Biochemist: The target is a DUF2314 domain-containing protein from Acinetobacter: MYSLLDCIAQNNEHPTTFHIPDAEDIAQLKVGDFAKIVFLYDETVHTPHGVPVNSERMWIKITEINNSEFKGELDNEPNNKKLSLGMDIKFETKHICNVNFN

The starting binder is a nanobody, numbered sequentially along its chain: QVQLVETGGGSVQAGDSLTLSCAASERIFSFDELGWYRQVPGKEREPVAALFLGIGSTNYADSVEGRFTISRDNAKNTMYLRMSSLKPEDTAVYYCAADRYLPRGKKEYYWGQGTQVTVSS

Predicted starting complex, target first:
């Protein structure tokens, strides 16, 4: 099981070490662009050559935008095998920690 | 290309403290995971500590828990491994590492060249 980090809340608590995009950059996102999301795991997940992880920060290719709500497809191969490349992910503006325009 | 360079290694006595530094040629916050690994000759490289930049969480190998601390200074583009209560078993070459996910299915990994830590009893 997983949840998504509220990146606005995280930035408020850790402003010098956790960054979020400007509101203008988020407002410019379109279908086909990418948003970076932090996945939080209930259990630690083993990695091939590292310490176990309880989160992964991965890119989503946006497929739908409706105001502050987004849908997209997981664009990286996760270490958590309950997730998969291309999996549909729903998220909100508050979950975005980075953007990349296609 | 991204370069990571370790400094701060050396010879110390059991019980001493030592801090390793890893300077990056890019901004530290462009990575998703920062880590320290170590290798004793003839053995596989093993993970020591990791810092996950999403939530700022850290994890440590059982053998170093409570003694080592990974940290970073974004302004200096440097990560650190503070080692206290050092034991002869901590003798190894220490490597810093960084990785990140990129859009379009990419992931990049980077390693430093290593710095020797020797702990005498």
């Amino acid at each position: 099981m997983y949840s998504l980090l509220d990146c606005i809340a995280q930035n408020n608590e850790h402003p010098t070490t956790f960054h979020i995009p400007d509101a203008e950059d988020i407002a410019q996102l379109k279908v086909g662009d990418f948003a970076k999301i932090v996945f939080l795991y209930d259990e630690t997940v083993h990695t091939p050559h590292g310490v176990p992880v309880n989160s992964e920060r991965m890119w989503i290719k946006i497929t739908e935008i409706n105001n502050s709500e987004f849908k997209g497809e997981l664009d990286n191969e996760p270490n958590n095998k309950k997730l998969s490349l291309g999996m549909d992910i729903k998220f909100e503006t508050k979950h975005i920690c980075n953007v990349n325009f296609n | 290309q991204v370069q990571l360079v370790e400094t701060g290694g050396g010879s110390v006595q059991a019980g001493d403290s030592l801090t390793l530094s890893c300077a990056a040629s890019e901004r530290i916050f462009s990575f998703d995971e920062l880590g320290w690994y170590r290798q004793v000759p003839g053995k596989e490289r093993e993970p020591v500590a990791a810092l996950f930049l999403g939530i700022g969480s850290t994890n440590y190998a059982d053998s170093v828990e409570g003694r080592f601390t990974i940290s970073r200074d974004n302004a200096k583009n440097t990560m650190y491994l503070r080692m206290s209560s050092l034991k002869p078993e901590d003798t190894a070459v220490y490597y810093c590492a960084a990785d990140r996910y990129l859009p379009r299915g990419k992931k990049e990994y980077y390693w430093g060249q290593g710095t020797q830590v020797t702990v005498s009893s």

The structures and binding outcomes we discuss all come from computer prediction rather than measurement.

Does alanine in place of Thr58, in the binder's CDR2, reduce its predicted affinity for the target?

Structural biologist: No, it leaves it about as is. Neither residue makes a steady contact with the target, which probably explains the indifference. The binder's Arg72 loses its contact with the target's Thr17, at no apparent cost. We keep the starting design.

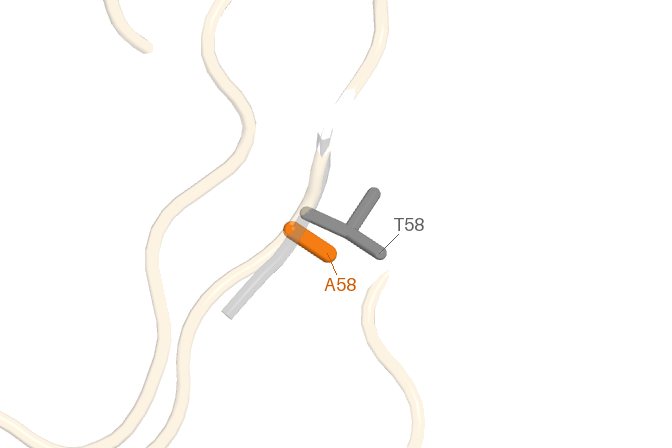
Alanine in place of Thr58, with no target residue near enough to draw; close-ups show old side chains in gray, new ones in orange and target residues in blue. Here and below, any dashes link polar atoms that lie close in one sampled model; the text follows the consensus of the predictions, so the two can differ.

Biochemist: Do serine in place of Ile55 in CDR2 and lysine in place of Leu102 in CDR3 make the modelled binder stickier?

Structural biologist: No, less sticky. Ile55 rests against the target's Leu5, Leu40 and Ser55, whereas serine offers only a backbone hydrogen bond to the target's Gln10. Lysine preserves Leu102's backbone bond to the target's Asn76. Lost hydrophobic contact may matter, but either replacement could be responsible.

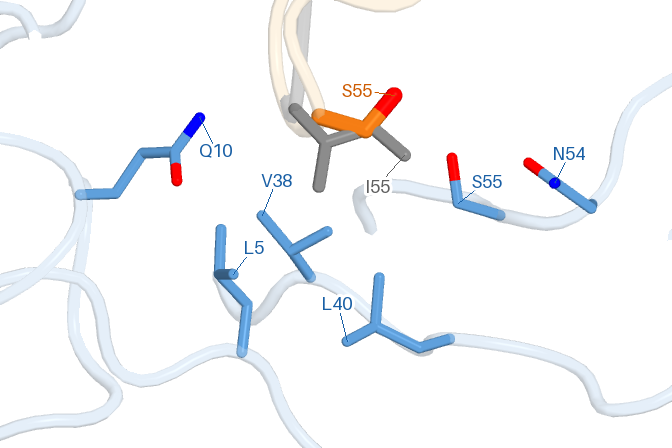
Serine in place of Ile55, near the target's Leu5, Gln10, Leu40 and Ser55.

Biochemist: What is your verdict on proline in place of Asp32 in CDR1 with phenylalanine in place of Gly54 in CDR2: help, hindrance or neither?

Structural biologist: A major hindrance, by prediction. Asp32 forms salt bridges with the target's Lys36 and Arg57, which uncharged proline cannot do, and phenylalanine adds bulk where glycine only grazes the target. This design has no reliable docked position, so its contacts are unknown.

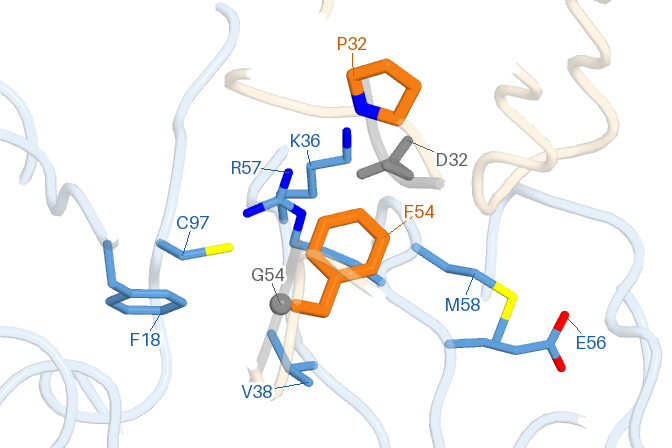
Proline in place of Asp32 and phenylalanine in place of Gly54, overlaid on the earlier pose near the target's Phe18, Lys36, Val38 and Arg57.

Biochemist: Do tryptophan in place of Phe52 and arginine in place of Leu53, both in CDR2, reduce predicted affinity?

Structural biologist: Yes, sharply. Tryptophan keeps Phe52's contact with the target's Val53 and adds Glu56. Leu53 only brushes the target's Arg57, but arginine presses against it, bringing two positive charges together despite a new backbone bond. The binder's Phe31 and Asp32 both lose their bonds to Arg57. Repulsion is plausible, though tryptophan may share the blame.

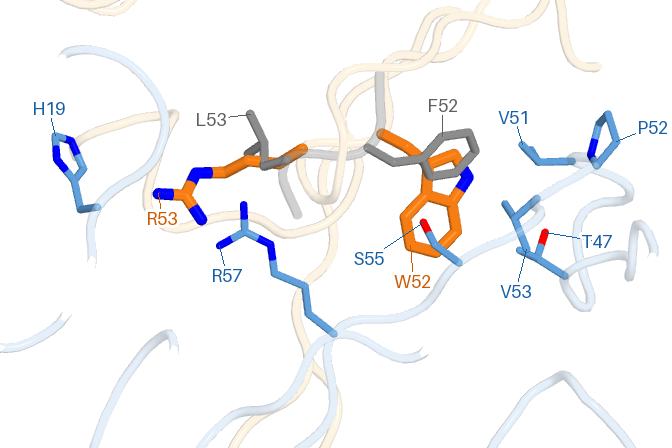
Tryptophan in place of Phe52 and arginine in place of Leu53, near the target's Val53 and Arg57.

Biochemist: Would glutamate in place of Phe31 in CDR1, with leucine in place of Phe52, be expected to make the binder stickier?

Structural biologist: No, less sticky. Leucine still touches the target's Val53. Glutamate trades Phe31's backbone bond to the target's Arg57 for a salt bridge with Lys36 and a hydrogen bond to Asn98. Meanwhile, the binder's Asp32 loses both salt bridges, so the new charge may displace a useful pairing.

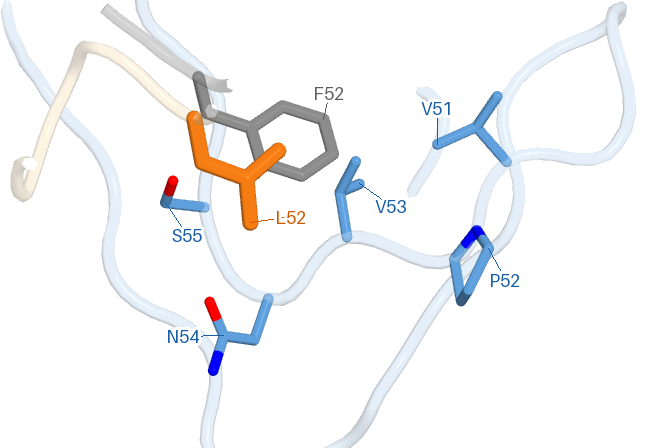
Leucine in place of Phe52, beside the target's Val51, Pro52 and Val53.

Biochemist: How would you judge histidine in place of Ile55 with alanine in place of Pro103 in CDR3?

Structural biologist: A large predicted hindrance. Histidine stays against the target's Leu40 and hydrogen-bonds to its Ser55, but loses Leu5. Alanine touches the same target residues as proline, Phe34, Trp59 and Asn100, with less surface to offer. Both could fit less snugly, although the contacts hardly explain so large a drop.

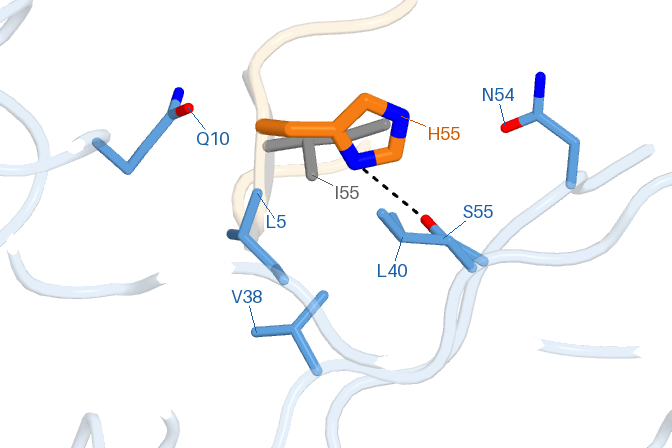
Histidine in place of Ile55, near the target's Leu5, Leu40 and Ser55.

Biochemist: Does predicted affinity fall with histidine in place of Phe31 and glutamate in place of Asp32?

Structural biologist: Yes, steeply. Histidine lies against the target's His19, and the backbone bond to its Arg57 is gone. Glutamate has aspartate's charge, yet holds neither salt bridge nor any other steady contact. Charge alone seems insufficient: side-chain length or the shape of the loop probably matters too.

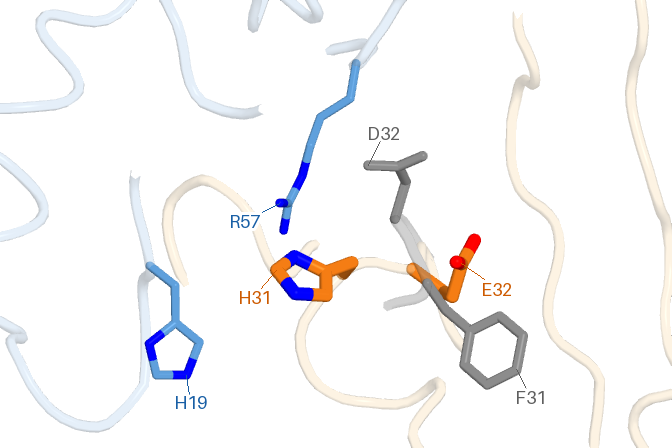
Histidine in place of Phe31 and glutamate in place of Asp32, near the target's His19 and Arg57, with the old binder overlaid on the new pose.

Biochemist: Is the modelled binder stickier with threonine in place of Tyr101 and asparagine in place of Arg104, both in CDR3?

Structural biologist: No, about equally sticky. Threonine gives up tyrosine's contacts with the target's Glu56, Met58 and Glu77, but retains those with Lys36, Trp59 and Asn76 and bonds to Arg57's backbone. Asparagine loses the target's Phe34 and Asn102 while keeping the backbone bond to Asp75. The surviving backbone bonds may do much of this loop's work. The starting design remains the best design so far.

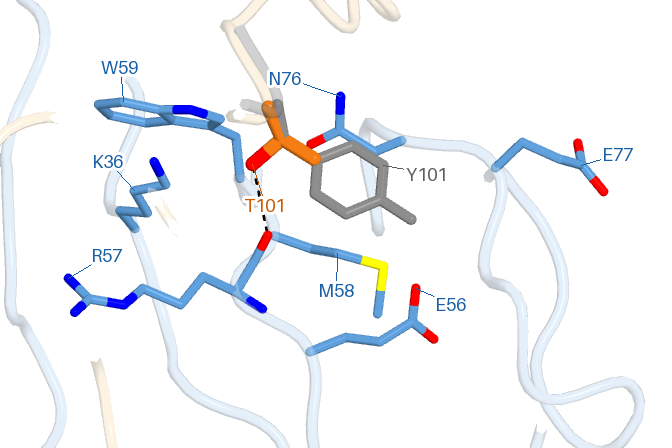
Threonine in place of Tyr101, among the target's Lys36, Glu56, Arg57, Met58, Trp59 and Asn76.

Biochemist: Help, hindrance or neither: serine in place of Asp32, with phenylalanine in place of Gly54?

Structural biologist: A hindrance, the prediction says. The ring makes real contact with the target's Leu5, Phe18, Val38, Ser55 and Arg57, which glycine only skims. Serine, however, loses both salt bridges and gains nothing steady. The added packing may fail to repay that loss, or may itself shift the binder unfavorably.

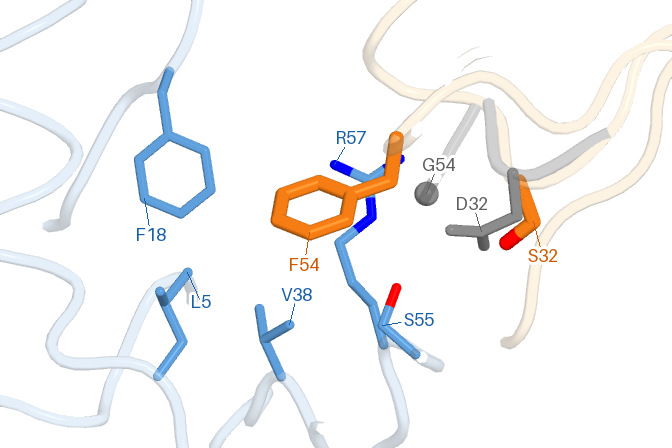
Serine in place of Asp32 and phenylalanine in place of Gly54, near the target's Phe18, Val38 and Arg57, with the old binder overlaid on the new pose.

Biochemist: Does glutamine in place of Phe31, on its own, reduce the computed affinity?

Structural biologist: Yes, greatly. Glutamine bonds to the target's Lys36 and Arg57, where phenylalanine has only its backbone bond to Arg57. But the binder's Asp32 loses its bridge to Arg57, and its Phe29 leaves the target's His19. I infer that Phe31 shapes CDR1 so its neighbors can engage.

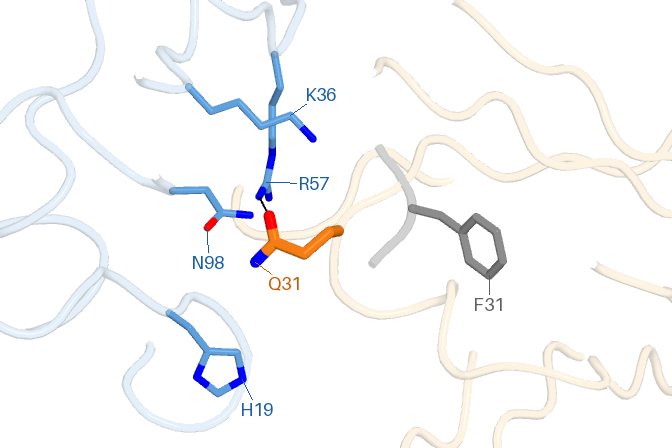
Glutamine in place of Phe31, near the target's His19, Lys36, Arg57 and Asn98.

Biochemist: Should we expect a stickier binder from glycine in place of Phe31 and arginine in place of Pro103?

Structural biologist: No, a far less sticky one, with no trustworthy pose to read contacts from. Glycine could loosen CDR1, while arginine brings a long, charged side chain to the largely aromatic patch formed by the target's Phe34, Trp59 and Asn100. Their effects cannot be separated.

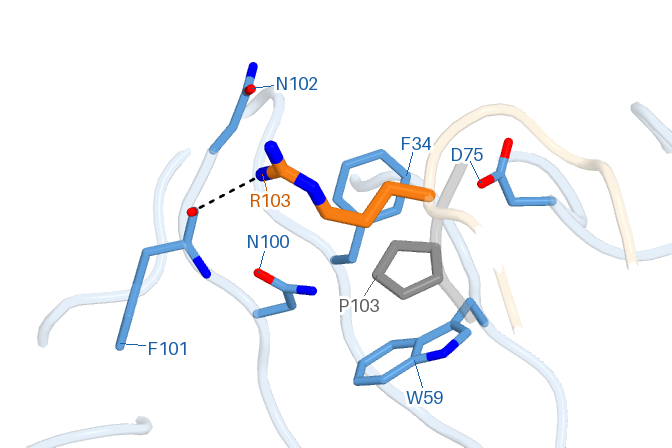
Arginine in place of Pro103, near the target's Phe34, Trp59 and Asn100.

Biochemist: And your verdict on valine in place of Pro103?

Structural biologist: A predicted help. Valine meets the same target residues, Phe34, Trp59 and Asn100, and its compact, branched shape may fit the rings better. The framework also shifts: the binder's Tyr37 moves from the target's Gly50 to His49 and Val51. Similar shifts occur in poorer designs, so they are no clear explanation. This becomes the best design so far, and we carry Val103 forward.

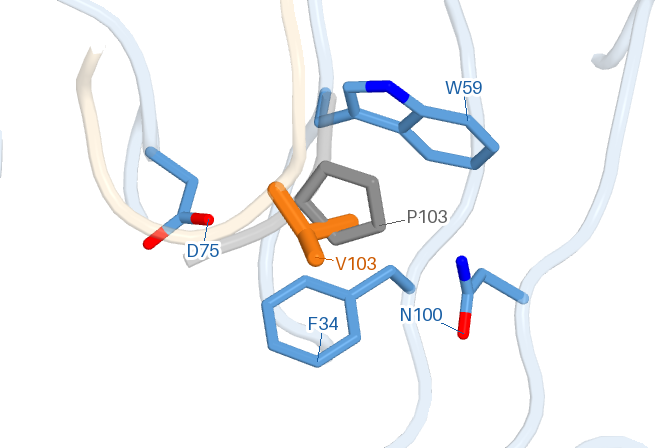
Valine in place of Pro103, beside the target's Phe34, Trp59 and Asn100.

Biochemist: Starting from that design, does tryptophan in place of Phe31 reduce predicted affinity?

Structural biologist: Yes, drastically. Phe31 bonds through its backbone to the target's Arg57, but with tryptophan no dependable binding arrangement emerges. Being aromatic is apparently not enough, and the loop may need phenylalanine's particular size.

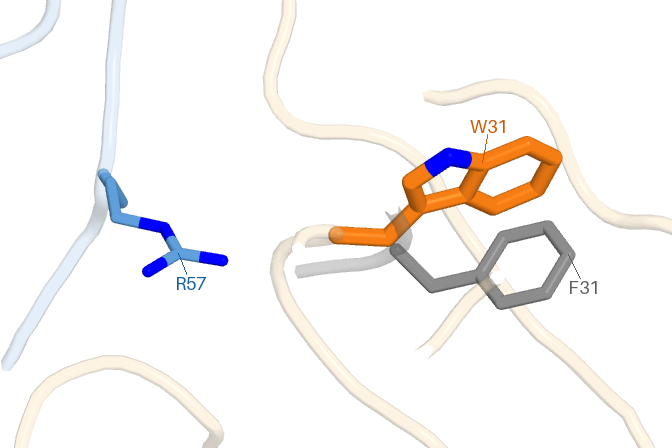
Tryptophan in place of Phe31, overlaid on the earlier pose beside the target's Arg57.

Biochemist: Does leucine in place of Tyr109, in CDR3, make the modelled binder stickier?

Structural biologist: No, about as sticky. Both side chains lean on the target's His49, so this contact seems not to require a ring, although the binder's Trp111 loses touch with that histidine. Tyr109 stays.

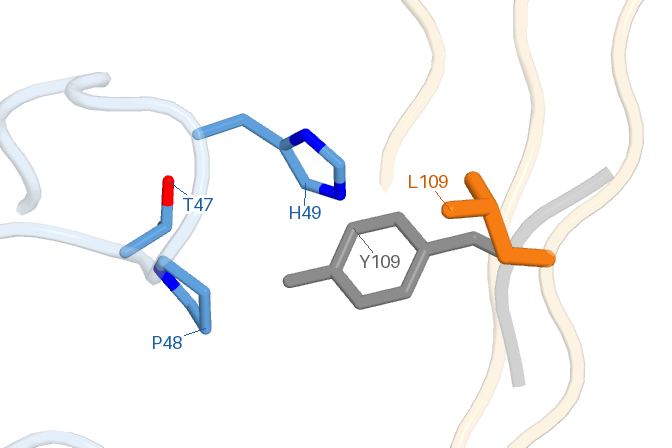
Leucine in place of Tyr109, near the target's Thr47, Pro48 and His49.

Biochemist: Where do you come down on histidine in place of Gly54 with methionine in place of Val103?

Structural biologist: They are a hindrance in the prediction. Histidine goes beyond glycine's glancing contacts, settling against the target's Val38 and Arg57 and bonding to Ser55. Methionine keeps valine's three partners. The contacts don't explain the decline, though either larger side chain could crowd its site.

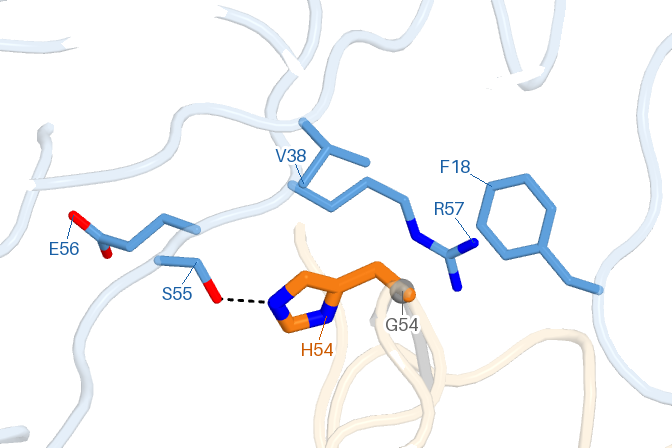
Histidine in place of Gly54, near the target's Val38, Ser55 and Arg57.

Biochemist: Do valine in place of Phe52 and histidine in place of Tyr109 lower the expected affinity?

Structural biologist: Yes, they lower it. In the best design so far, Phe52 covers the target's Val51 and Val53, whereas valine reaches only Val53. Histidine maintains the contact with the target's His49. Reduced hydrophobic coverage is a reasonable suspect, but this pair does not isolate it.

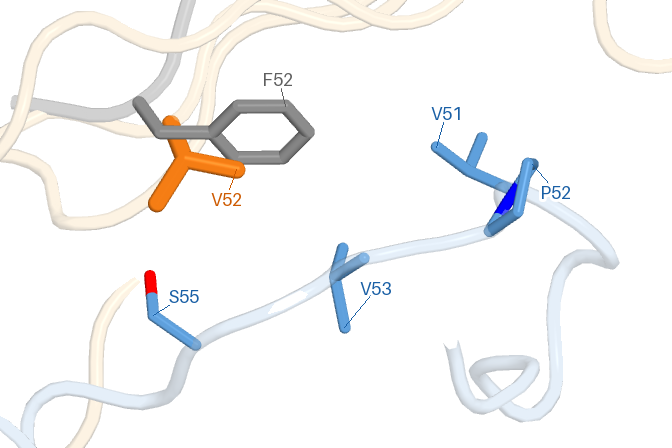
Valine in place of Phe52, near the target's Val51 and Val53.

Biochemist: Is serine in place of Tyr101 predicted to make the binder stickier?

Structural biologist: No, less sticky. Serine bonds to the target's Lys36, Arg57 and Trp59, but forfeits tyrosine's hydrogen bonds to Glu56 and Glu77 and its packing against Met58 and Asn76. Threonine, tolerated earlier in a different background, still touches Asn76, so some packing here may be needed alongside the backbone bonds.

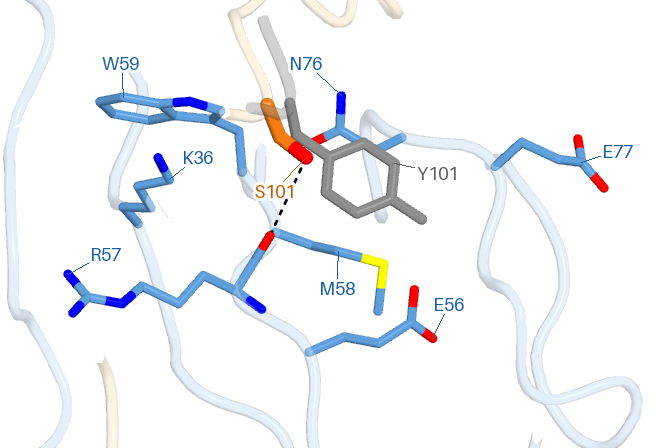
Serine in place of Tyr101, among the target's Lys36, Glu56, Met58, Trp59, Asn76 and Glu77.

Biochemist: Would you call tyrosine in place of Arg104 with arginine in place of Lys106, both in CDR3, a help, a hindrance or neither?

Structural biologist: A help, as modelled. Tyrosine preserves the contacts with the target's Phe34, Asp75 and Asn102, and its ring may suit Phe34 better. Arg106 makes a backbone bond to the target's Asn76, which Lys106 only grazes in the preceding best design. Neither earns sole credit, and both carry forward in the best design so far.

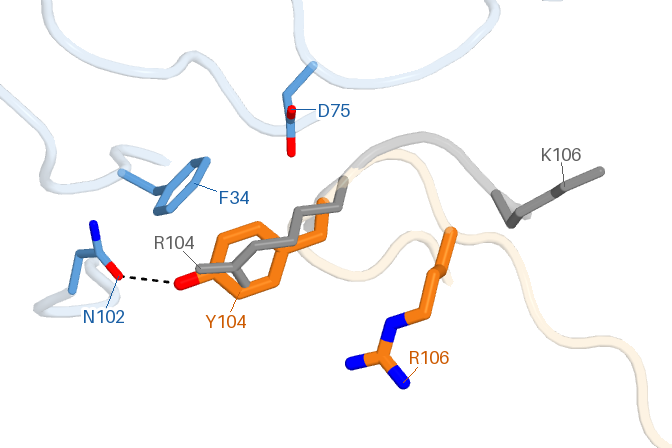
Tyrosine in place of Arg104 and arginine in place of Lys106, near the target's Phe34, Asp75 and Asn102.

Biochemist: Do aspartate in place of Phe29, in CDR1, and threonine in place of Ile55 reduce predicted affinity?

Structural biologist: No, they raise it. Aspartate gives up most of phenylalanine's contact with the target's His19. Ile55 by now sits only loosely against the target, and threonine adds a backbone bond to its Gln10. The binder's Arg72 also bonds to the backbone of the target's Thr17. Serine makes the same Gln10 bond in a poorer design, so that bond alone is unlikely to explain the gain. Both replacements are kept.

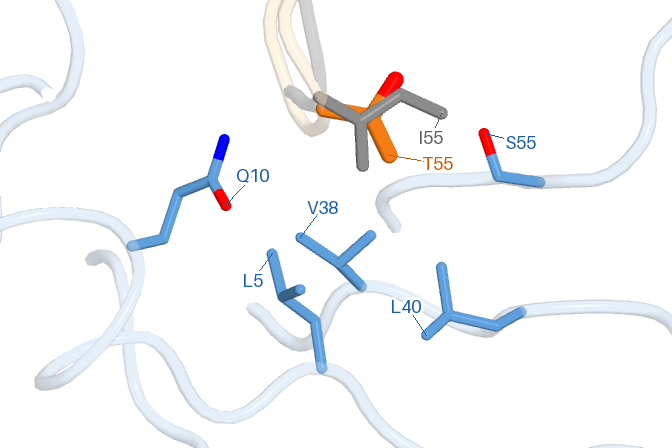
Threonine in place of Ile55, near the target's Leu5, Gln10, Val38, Leu40 and Ser55.

Biochemist: Which design is best overall?

Structural biologist: That last one, carrying Asp29, Thr55, Val103, Tyr104 and Arg106. It is predicted to bind far better than the starting design, with a confidently modelled interface. Its sequence is: QVQLVETGGGSVQAGDSLTLSCAASERIDSFDELGWYRQVPGKEREPVAALFLGTGSTNYADSVEGRFTISRDNAKNTMYLRMSSLKPEDTAVYYCAADRYLVYGRKEYYWGQGTQVTVSS

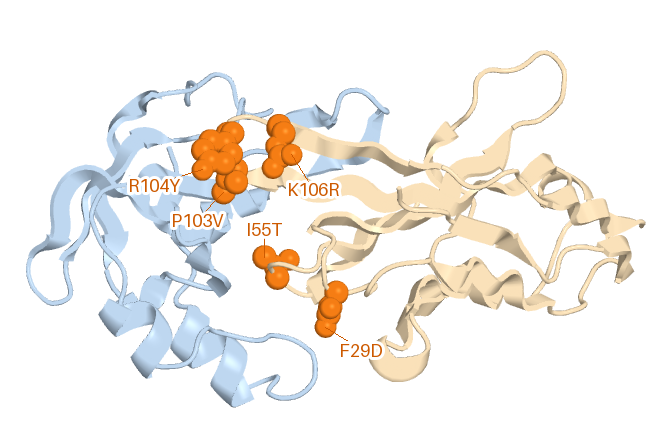
The final complex, with the target pale blue, the binder pale orange and side chains that differ from the start as orange spheres.

Biochemist: So what does this target want from a binder?

Structural biologist: The predictions favor Asp32 in CDR1, bridging the target's Lys36 and Arg57, with Phe31 beside it. Every design replacing either fares worse, although Asp32 is never changed alone.

In CDR3, they favor backbone bonds to the target's Lys36, Trp59, Asp75 and Asn76, supported by a side chain at 101 that packs, such as tyrosine. Position 103 suits compact, hydrophobic valine against the target's Phe34 and Trp59. Tyr104 with Arg106 is favored as a pair, as is Asp29 with Thr55.

The binder's Phe52 and framework Tyr37 and Pro47 supply nonpolar contact around the target's Val51, and Phe52 also covers Val53. Position 58 tolerates alanine, and 109 tolerates leucine.

Avoid disturbing Phe31 and Asp32 or shrinking Tyr101 to serine. On the weaker evidence of paired replacements, also avoid bulk at 54, long side chains at 103 and positive charge next to the target's Arg57. Extra contacts do not by themselves improve predicted binding, especially when the salt bridges are lost.